The binder covers a surface of the energy transducer TonB from Parashewanella hymeniacidonis made up of strands, their neighbouring loops and the side of a helix. Acidic and basic side chains lie scattered across it among small hydrophobic ones. The binder is an antibody Fv.

Target sequence: MPINAAGKFNQYWITEKDQQNTILTLKQRNLLQKHSVKVVATYLVDSNGNVYDVKITESNGEGLFAEKVKLSLQRRVYKPAKTNPNRQPVYNRSQAEFAINKK

Starting design: VH: EVQLVESGGGLVQPGGSLRLSCAASGYTISYYSLNWVRQAPGKGLEWVGRIYAYAKSTQYSGKFKGRFTISADTSKNTAYLQMNSLRAEDTAVYYCARGNVDGWIAGDVWGQGTLVTVSS VL: DIQMTQSPSSLSASVGDRVTITCRSSQSLLDNNGNNLLEWYQQKPGKAPKLLIYKASSLQSGVPSRFSGSGSGTDFTLTISSLQPEDFATYYCFQNLFPPLTFGQGTKVEIK

The two are predicted to dock like this:
Amino acid sequence: MPINAAGKFNQYWITEKDQQNTILTLKQRNLLQKHSVKVVATYLVDSNGNVYDVKITESNGEGLFAEKVKLSLQRRVYKPAKTNPNRQPVYNRSQAEFAINKK
Amino acid sequence: EVQLVESGGGLVQPGGSLRLSCAASGYTISYYSLNWVRQAPGKGLEWVGRIYAYAKSTQYSGKFKGRFTISADTSKNTAYLQMNSLRAEDTAVYYCARGNVDGWIAGDVWGQGTLVTVSS
Amino acid sequence: DIQMTQSPSSLSASVGDRVTITCRSSQSLLDNNGNNLLEWYQQKPGKAPKLLIYKASSLQSGVPSRFSGSGSGTDFTLTISSLQPEDFATYYCFQNLFPPLTFGQGTKVEIK
């Protein structure tokens, strides 16, 4: 049974592979000129360190970054932390922030 | 100006149903999360659930599992709380509150609340 | 579920007093970016709650500077440096880290 590991995720799983696409659409760039964009997601890490059940639960980005975050999480791979020898599946919450330097 | 207005509360018998509305103005409801929070008379605040309408993502307190459903109609800029199989302990003022991830906030704007009374 | 426990449940104070309310969570409220997802709300009778503090220590726009928040991880504090007549209310802490989102039981601040 997966447990809620928000606030203690690193006791269970450590990031092994994390690739991020840095290419932005014109709409995404234009929004970032106005303000930074934050995206919140929840997801499951299974006993093999693979990500499932990704849900985008909040954003201030008018939905423009939701797919980018979802794809990034779906491609992420974790390895068990030393404190997790039994490979306990967990739910996690994470947030991403997108910004460009305006100065 | 950003405003939220709840409506649809009233008196209902146990086992009955009600649908509450949360009408938003001054912003687009689908671009922010929206929380339902209730407060029984003389008691504290209790989170009911949340919707992020853009992604059709909903989350609920397990206390209400299967009885309450949160939805939104983006064309009316309105969120809904459908309450079924109502019990006396569901008597409360129900609030909606706008979430704002800029500050990781669950309720930066609140409605005035609508009273639901479940009594025979 | 993340349990939120406030202390005290009520207190009596005079105008001008320094008031301290504590909140403890059953697990850390730190997110993956180091933010403490702890909010403080004020509620007066018959009114909706009003946000005072977010991210444990950030003051919401329009809230008087006599309100401050501190703490990290599991232990948090709301402080009113010099209590005013309009501050007699019930105060709630709230975690926004992971569903189900949860409030503390509240602290009623009354006139002595």
């Amino acid at each position: 049974m997966p447990i809620n590991a928000a606030g203690k995720f690193n006791q269970y799983w450590i990031t092994e592979k994390d690739q991020q696409n840095t290419i932005l659409t014109l709409k995404q760039r234009n929004l970032l000129q106005k303000h930074s964009v934050k995206v919140v997601a929840t997801y499951l890490v299974d006993s093999n360190g693979n990500v499932y059940d990704v849900k985008i639960t909040e954003s201030n980005g008018e939905g423009l970054f939701a797919e980018k975050v979802k794809l990034s999480l779906q491609r992420r791979v974790y390895k068990p932390a030393k404190t997790n020898p039994n490979r306990q599946p967990v739910y996690n919450r994470s947030q991403a922030e997108f910004a460009i330097n305006k100065k | 100006e950003v405003q939220l207005v709840e409506s649809g509360g009233g008196l209902v018998q146990p086992g009955g149903s009600l649908r509450l509305s949360c009408a938003a103005s001054g912003y687009t409801i689908s671009y922010y999360s929206l929380n339902w929070v209730r407060q029984a008379p003389g008691k504290g605040l209790e989170w009911v659930g949340r919707i992020y309408a853009y992604a059709k993502s909903t989350q609920y307190s397990g206390k209400f599992k299967g009885r309450f459903t949160i939805s939104a109609d983006t064309s009316k800029n309105t969120a809904y709380l459908q309450m079924n199989s109502l019990r006396a302990e569901d008597t409360a003022v129900y609030y909606c509150a706008r979430g704002n991830v800029d500050g990781w906030i669950a309720g930066d704007v609140w409605g005035q609340g609508t009273l639901v009374t479940v009594s025979s | 579920d993340i349990q939120m426990t406030q202390s005290p449940s009520s207190l009596s104070a005079s105008v001008g007093d320094r008031v301290t309310i504590t909140c403890r969570s059953s697990q850390s409220l730190l997110d993956n970016n180091g933010n403490n997802l702890l909010e403080w709300y004020q509620q007066k009778p018959g009114k909706a709650p009003k946000l005072l503090i977010y991210k444990a220590s950030s003051l919401q726009s329009g809230v008087p500077s006599r309100f401050s928040g501190s703490g990290s991880g599991t232990d948090f504090t709301l402080t009113i440096s010099s209590l005013q007549p309009e501050d007699f209310a019930t105060y709630y802490c709230f975690q926004n880290l992971f569903p189900p989102l949860t409030f503390g039981q509240g602290t009623k601040v009354e006139i002595k």

Every verdict on binding here comes from scoring the interface of a predicted structure, so neither structures nor outcomes are measured. Numbering is sequential along each chain rather than following an antibody scheme. Binder residues are marked heavy or light, and all others belong to the target.

At the start, heavy Ser33, Arg50, Tyr52 and Val101 gather around target Glu58, while CDR-H3 also reaches Lys38, Val40 and Asn60. The light chain covers Ala6 and the stretch from Tyr91 to Gln95. Each candidate is built on the working design, the best so far, and compared with it.

## Candidate 1: heavy R50E/Y54P

Heavy R50E/Y54P underperforms the starting design in silico. In CDR-H2, heavy Arg50 forms a salt bridge with Glu58, and heavy Tyr54 rests on Gly63. The variant cannot be placed reliably, so its contacts are unknown. Glutamate would probably repel Glu58, and proline may distort the loop, but their effects cannot be separated.

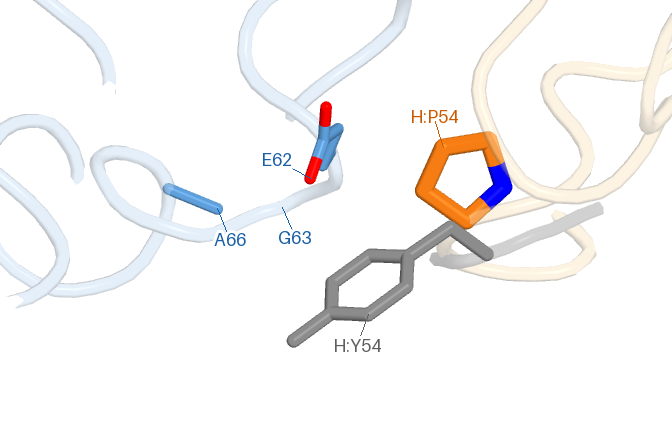
Heavy Y54P overlaid on the earlier pose, with the old side chain gray, the new one orange, and target Glu62, Gly63 and Ala66 blue. The close-ups each come from a single predicted structure, whose polar contacts are dashed; the text follows the consensus of the predictions, so the two can differ.

## Candidate 2: heavy D102Y

With heavy D102Y, the design is far inferior by the score. The CDR-H3 aspartate makes a backbone hydrogen bond to Lys38 and also bonds to Asn60. No dependable binding position emerges with tyrosine, suggesting that a bulky ring cannot stand in for the short polar side chain.

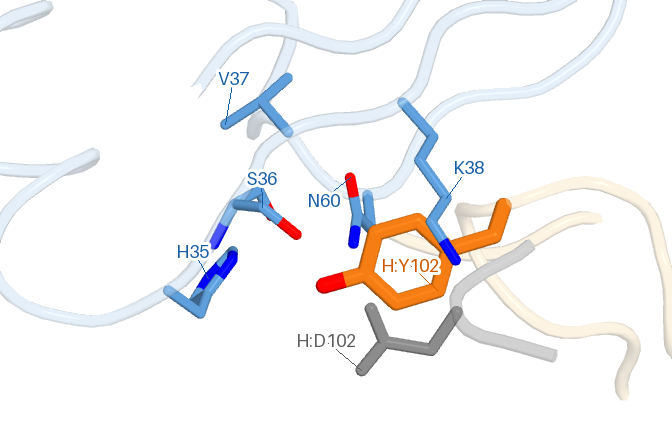
Heavy D102Y overlaid on the earlier pose, near target His35, Lys38 and Asn60.

## Candidate 3: heavy Y54D/S57G

Heavy Y54D/S57G underperforms by a wide margin. It removes the ring lying on Gly63 and a serine that grazes Lys55, Ile56 and Thr57, and the predicted docking becomes uncertain. A new negative charge near Glu62 may be unfavorable, or glycine may loosen CDR-H2.

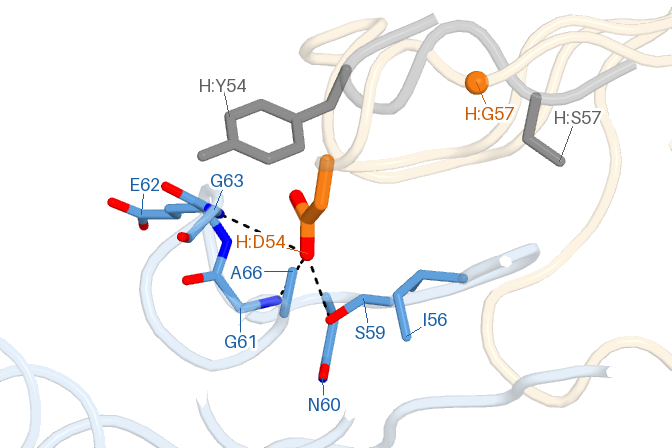
Heavy Y54D/S57G with target Ile56, Glu62, Gly63 and Ala66.

## Candidate 4: heavy Y54G/A55Y

Heavy Y54G/A55Y is superior by the score and becomes the working design. Where heavy Ala55 only brushes Ile56, heavy Tyr55 lies against Ile56, Ala66 and Glu67 and hydrogen-bonds to Glu67. Heavy Gly54 keeps just a faint touch on Glu62 and Gly63. Heavy Tyr31 gains a hydrogen bond to Glu62 and heavy Tyr52 bonds to the Gly63 backbone, while light Asp31 loses its bond to Gln95.

Tyrosine seems well suited to this junction of strand and helix, offering a ring to the hydrophobic residues and a hydroxyl to the acid. The adjacent glycine may give it room, though neither swap is tested alone.

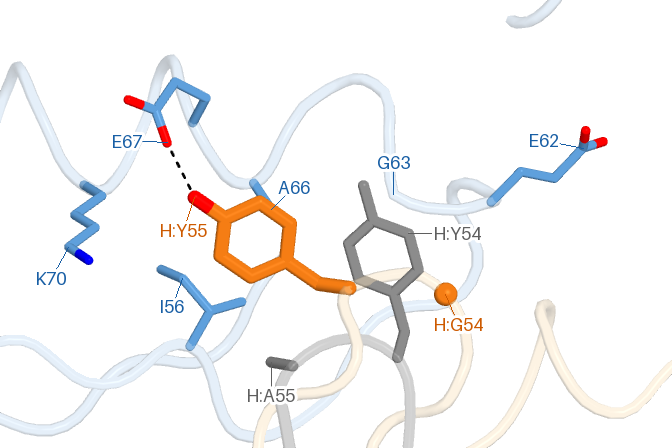
Heavy Y54G/A55Y with target Ile56, Gly63, Ala66 and Glu67.

## Candidate 5: heavy Y52R

The swap heavy Y52R greatly underperforms in silico. This CDR-H2 tyrosine fits against Ile56, Glu58, Ser59 and Gly63 and bonds to the Gly63 backbone. Arginine leaves the complex without a trustworthy arrangement, probably because a flexible, charged chain cannot reproduce the fit of the flat ring.

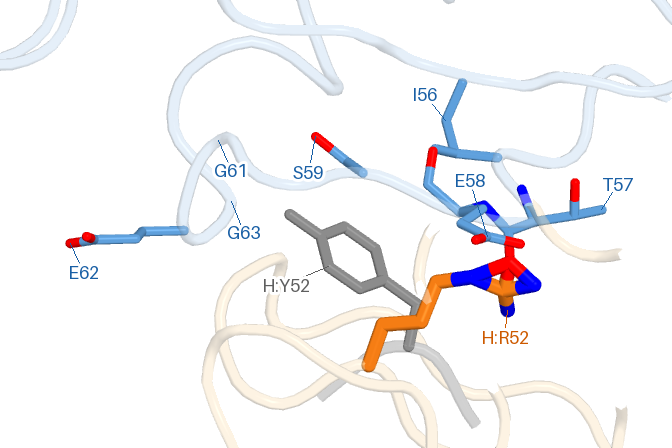
Heavy Y52R among target Ile56, Glu58, Ser59 and Gly63.

## Candidate 6: heavy Y32L/light L37F

Heavy Y32L/light L37F is inferior by the score. Light Phe37 presses on Arg93, which the leucine hardly reaches, and heavy position 32 trades a glancing contact with Ser59 for one with Glu58. Heavy Ser33 and Gln59 gain hydrogen bonds, but heavy Arg50 shifts to Thr57 and loses its Glu58 salt bridge, and heavy Tyr31 loses its bond to Glu62. Those losses plausibly outweigh the gains.

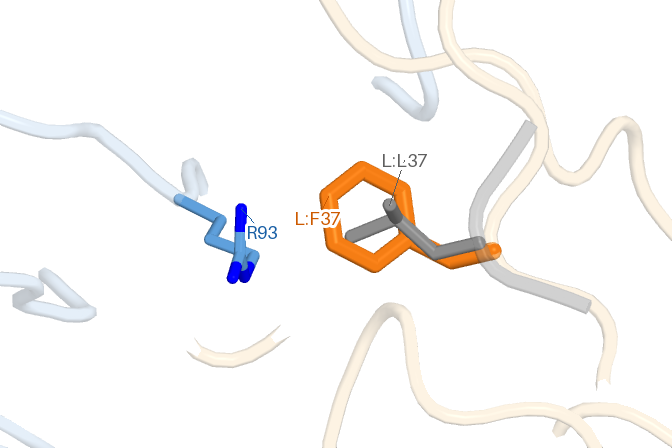
Light L37F beside target Arg93.

## Candidate 7: heavy I105L/light D31N

Combining heavy I105L/light D31N gives a far inferior design by the score. Heavy Ile105 merely skims Glu58, whereas light Asp31 in CDR-L1 forms a salt bridge with Arg93 in the working design. The variant's placement is unresolved. Neutralizing the aspartate is a likely cost, although the leucine could also disturb CDR-H3.

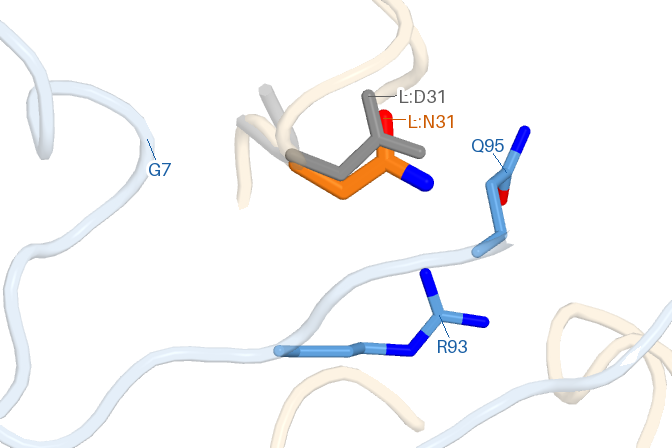
Light D31N overlaid on the earlier pose, near target Gly7, Arg93 and Gln95.

## Candidate 8: light N33G

Light N33G underperforms the working design. The CDR-L1 asparagine touches Gln95 only marginally, and glycine holds no lasting contact. Farther away, heavy Arg50 moves its packing from Glu58 to Thr57, heavy Gln59 leaves Thr57 for Thr42 and Lys55, and heavy Val101 comes off Lys38. The local contact explains little, but a looser loop may alter how the whole Fv sits.

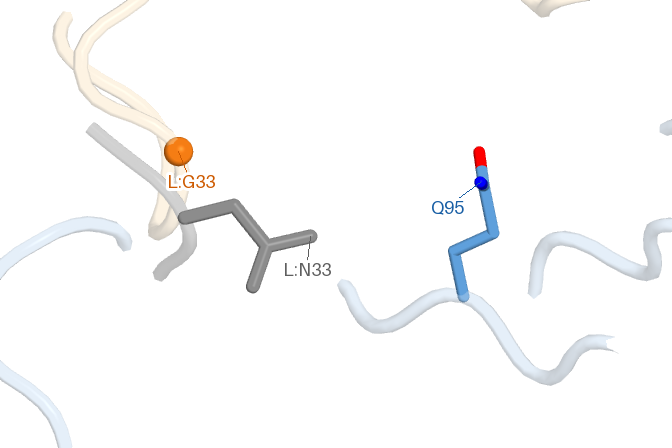
Light N33G beside target Gln95.

## Candidate 9: light D31N/L37Y

By the score, light D31N/L37Y is far inferior. Light Tyr37 leans on Arg93 and hydrogen-bonds to it, improving on the leucine's faint contact. Light Asn31, however, gives up the salt bridge and only grazes Gly7 and Arg93. Both candidates carrying light D31N fare very poorly, which points to a preference for the charge without isolating it.

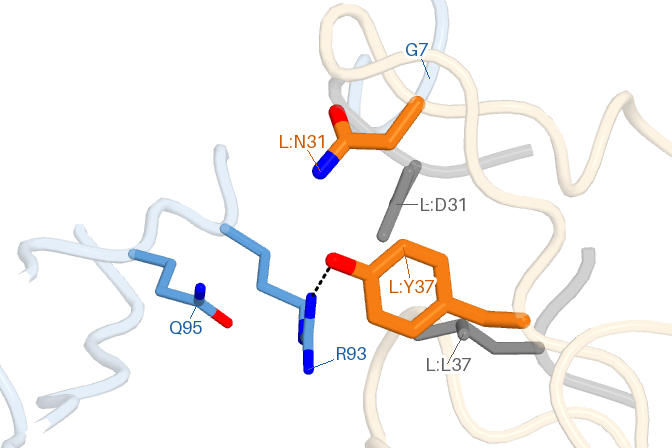
Light D31N/L37Y with target Gly7, Arg93 and Gln95.

## Candidate 10: heavy V101L/light L97A

Heavy V101L/light L97A underperforms severely in silico. Heavy Val101 nestles among Lys38, Glu58, Ser59 and Asn60, while light Leu97 at this stage just brushes Asn4 and Arg93. The variant has no reliable docked model. Leucine may be too long for the valine's niche, though trimming the CDR-L3 side chain could also contribute.

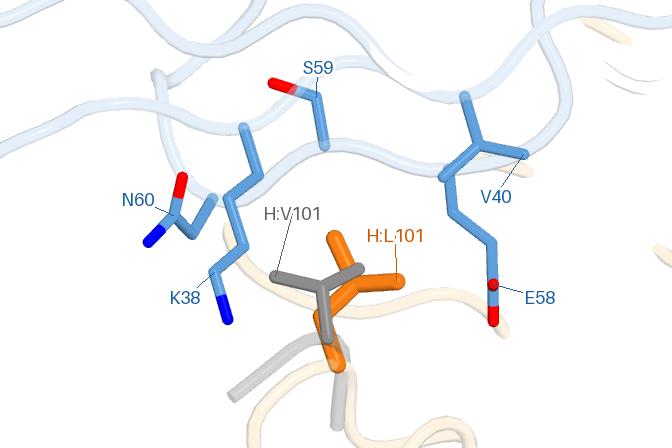
Heavy V101L among target Lys38, Val40, Glu58, Ser59 and Asn60.

## Candidate 11: heavy Y55R/light D31E

The pair heavy Y55R/light D31E proves far inferior by the score. It replaces the tyrosine on Ile56, Ala66 and Glu67 and lengthens the acid paired with Arg93, and the new contacts cannot be assigned with confidence. Arginine could in principle pair with Glu67, but it lacks the ring and would sit near Lys70. Glutamate keeps the charge but may misplace it.

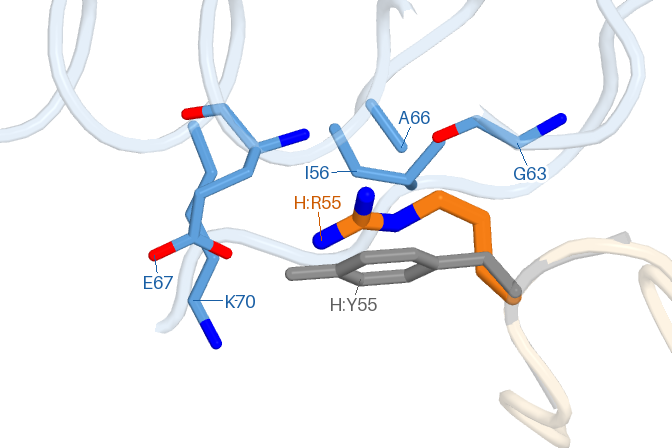
Heavy Y55R overlaid on the earlier pose, near target Ile56, Ala66, Glu67 and Lys70.

## Candidate 12: heavy S57D

Heavy S57D is about level with the working design by the score and is not adopted. Aspartate keeps the serine's hydrogen bond to the Ile56 backbone, settles against Lys55 and Ile56, and forms a salt bridge with Lys70. Heavy Gln59 also gains a bond to Thr42. The added contacts bring no clear benefit, perhaps because stripping water from the charged groups offsets their pairing.

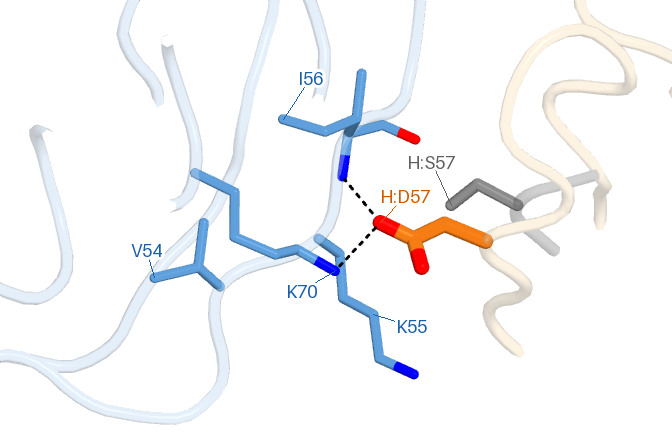
Heavy S57D with target Val54, Lys55, Ile56 and Lys70.

## Candidate 13: heavy G103L

Heavy G103L outperforms the working design in silico and is carried forward. Neither glycine nor leucine holds a steady target contact here, so the effect appears indirect. Heavy Tyr31 now reaches His35, light Asp31 regains its bond to Gln95, and light Leu97 rests on Arg93. Replacing glycine may steady CDR-H3 between heavy Asp102 and heavy Trp104.

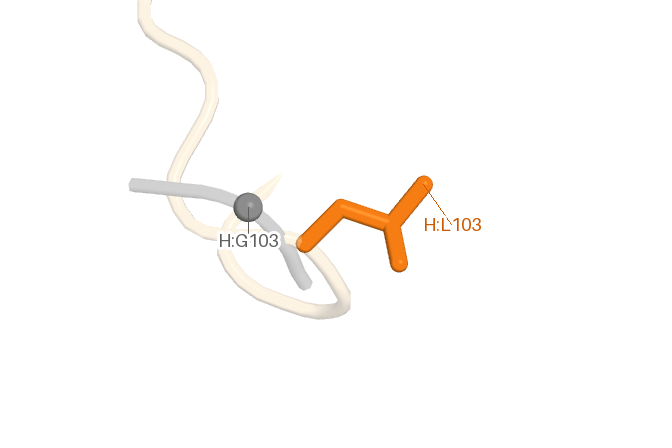
Heavy G103L, with no target residue near enough to draw.

## Candidate 14: light N32L

Light N32L comes out inferior by the score. The asparagine lies loosely by Ser94 and Gln95, whereas leucine lies against Gly7. Light Asp31 loses its bond to Gln95, and heavy Tyr31 its contact with His35. A hydrophobic side chain here may draw CDR-L1 away from its polar partners.

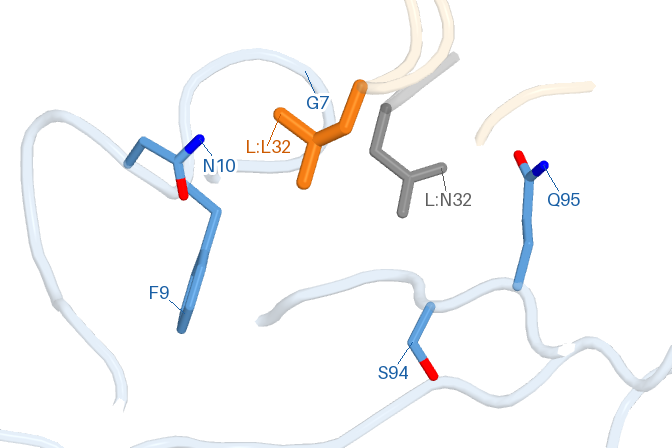
Light N32L with target Gly7, Ser94 and Gln95.

## Candidate 15: heavy S57D/light L30Q

Heavy S57D/light L30Q is superior by the score, and both swaps enter the working design. Heavy Asp57 again keeps the Ile56 backbone bond while adding contact with Lys55 and Ile56 and the Lys70 salt bridge. Light Leu30 skims Ala6 and Gly7, and its replacement skims only Gly7. Heavy Gln59 and light Pro99 engage Thr42, and heavy Val101 gains a backbone bond to Lys38. In exchange, the bonds from heavy Ser33 to Glu58 and light Asp31 to Gln95 disappear, along with the packing of light Leu97 against Arg93.

Since heavy S57D alone makes little difference in candidate 12, the gain may come from the glutamine or from a combination of swaps, possibly involving heavy Leu103.

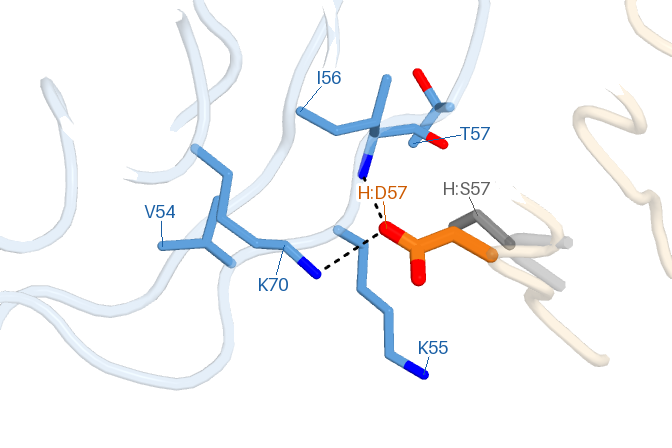
Heavy S57D with target Lys55, Ile56, Thr57 and Lys70.

## Candidate 16: heavy Q59P/light L97F

In silico, heavy Q59P/light L97F underperforms badly. Heavy Gln59 bonds to Thr42 and lies against Thr57, and proline keeps neither contact. Light Phe97 retains the leucine's Ala6 contact and backbone bond to Arg93, and adds packing against that arginine. Heavy Tyr31 and Tyr32 leave target Asn60, and heavy Val101 loses its bond to Lys38. Proline is the likelier cause, though the larger ring may also shift the Fv.

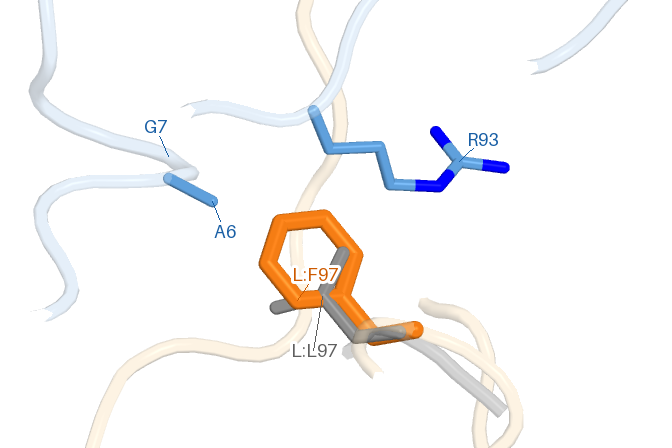
Light L97F with target Ala6, Gly7 and Arg93.

## Candidate 17: heavy R50L/light L97E

Heavy R50L/light L97E is far inferior by the score. Heavy Leu50 rests on Thr57 in place of the arginine's salt bridge with Glu58. Light Glu97 keeps the backbone bond to Arg93 and gains a salt bridge with it, but leaves Ala6. The bonds from heavy Tyr52 to Glu62 and heavy Val101 to Lys38 also go. A new ion pair at Arg93 apparently cannot make up for these losses.

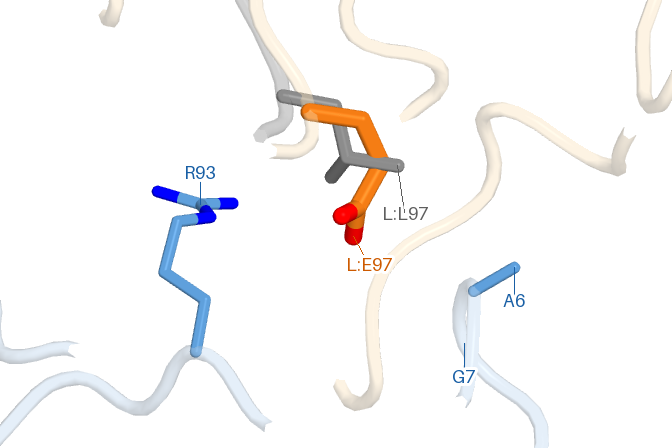
Light L97E with target Ala6, Gly7 and Arg93.

## Candidate 18: heavy W104D

With heavy W104D, the design underperforms in silico. The CDR-H3 tryptophan covers Lys38, Val40 and Gln95, while aspartate forms salt bridges with Lys38 and Arg93. Light Asp31 also pairs with Arg93, but heavy Ser33 and Arg50 lose their packing against target Glu58. Despite its basic residues, this patch seems to prefer a broad ring over Val40 to added charge pairs.

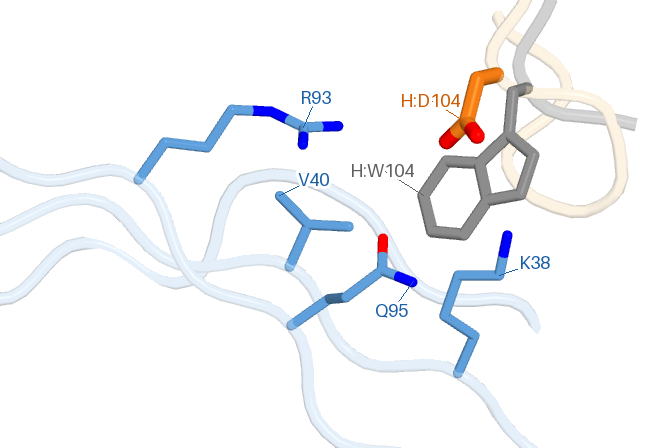
Heavy W104D among target Lys38, Val40, Arg93 and Gln95.

## The resulting design

Candidate 15 is the best overall and is far superior to the start by the score. It carries heavy Y54G/A55Y/S57D/G103L and light L30Q, and its interface is predicted with confidence.

Final sequence: VH: EVQLVESGGGLVQPGGSLRLSCAASGYTISYYSLNWVRQAPGKGLEWVGRIYAGYKDTQYSGKFKGRFTISADTSKNTAYLQMNSLRAEDTAVYYCARGNVDLWIAGDVWGQGTLVTVSS VL: DIQMTQSPSSLSASVGDRVTITCRSSQSLQDNNGNNLLEWYQQKPGKAPKLLIYKASSLQSGVPSRFSGSGSGTDFTLTISSLQPEDFATYYCFQNLFPPLTFGQGTKVEIK

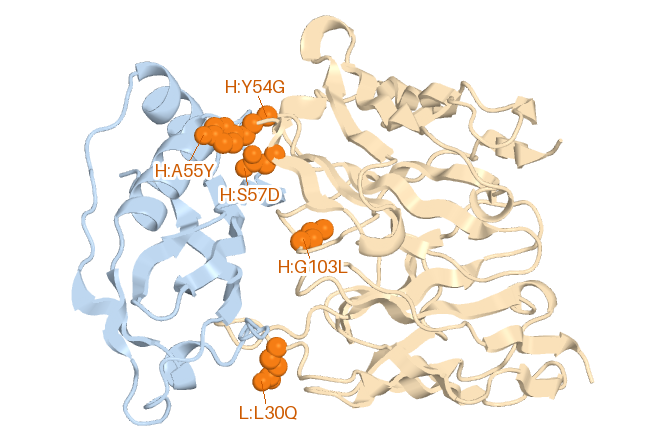
The whole final complex, with the target pale blue, the binder pale orange and the side chains that differ from the start as orange spheres.

## What this target wants

The predictions favor a heavy chain fitted closely around Glu58, with arginine at heavy 50 for the salt bridge, tyrosine at heavy 52 for packing and bonds to the target backbone, and a compact valine at heavy 101. Toward the helix, they favor glycine and tyrosine together at heavy 54 and 55. Aspartate at heavy 57 pairs with Lys70, though it shows no benefit alone, and glutamine at heavy 59 reaches Thr42. CDR-H3 does best with aspartate at heavy 102, leucine rather than glycine at heavy 103, and tryptophan at heavy 104.

In the light chain, the favored arrangement has light Leu97 on Ala6 and Arg93, and light Phe98, never varied here, spanning Asn4, Ala6, Thr42 and Tyr91 through Arg93. CDR-L1 is best kept polar, with glutamine at light 30, aspartate at light 31 and asparagines at light 32 and 33.

Predicted binding suffers in candidates that exchange the rings at heavy 52, 55 or 104 for charges, enlarge heavy 101 or 102, put proline at heavy 54 or 59, or replace heavy Arg50 or light Asp31, although several of these are tested only in pairs. Extra rings or acids directed at Arg93 never come with an improvement, so the predictions favor preserving the existing fit over adding contacts there.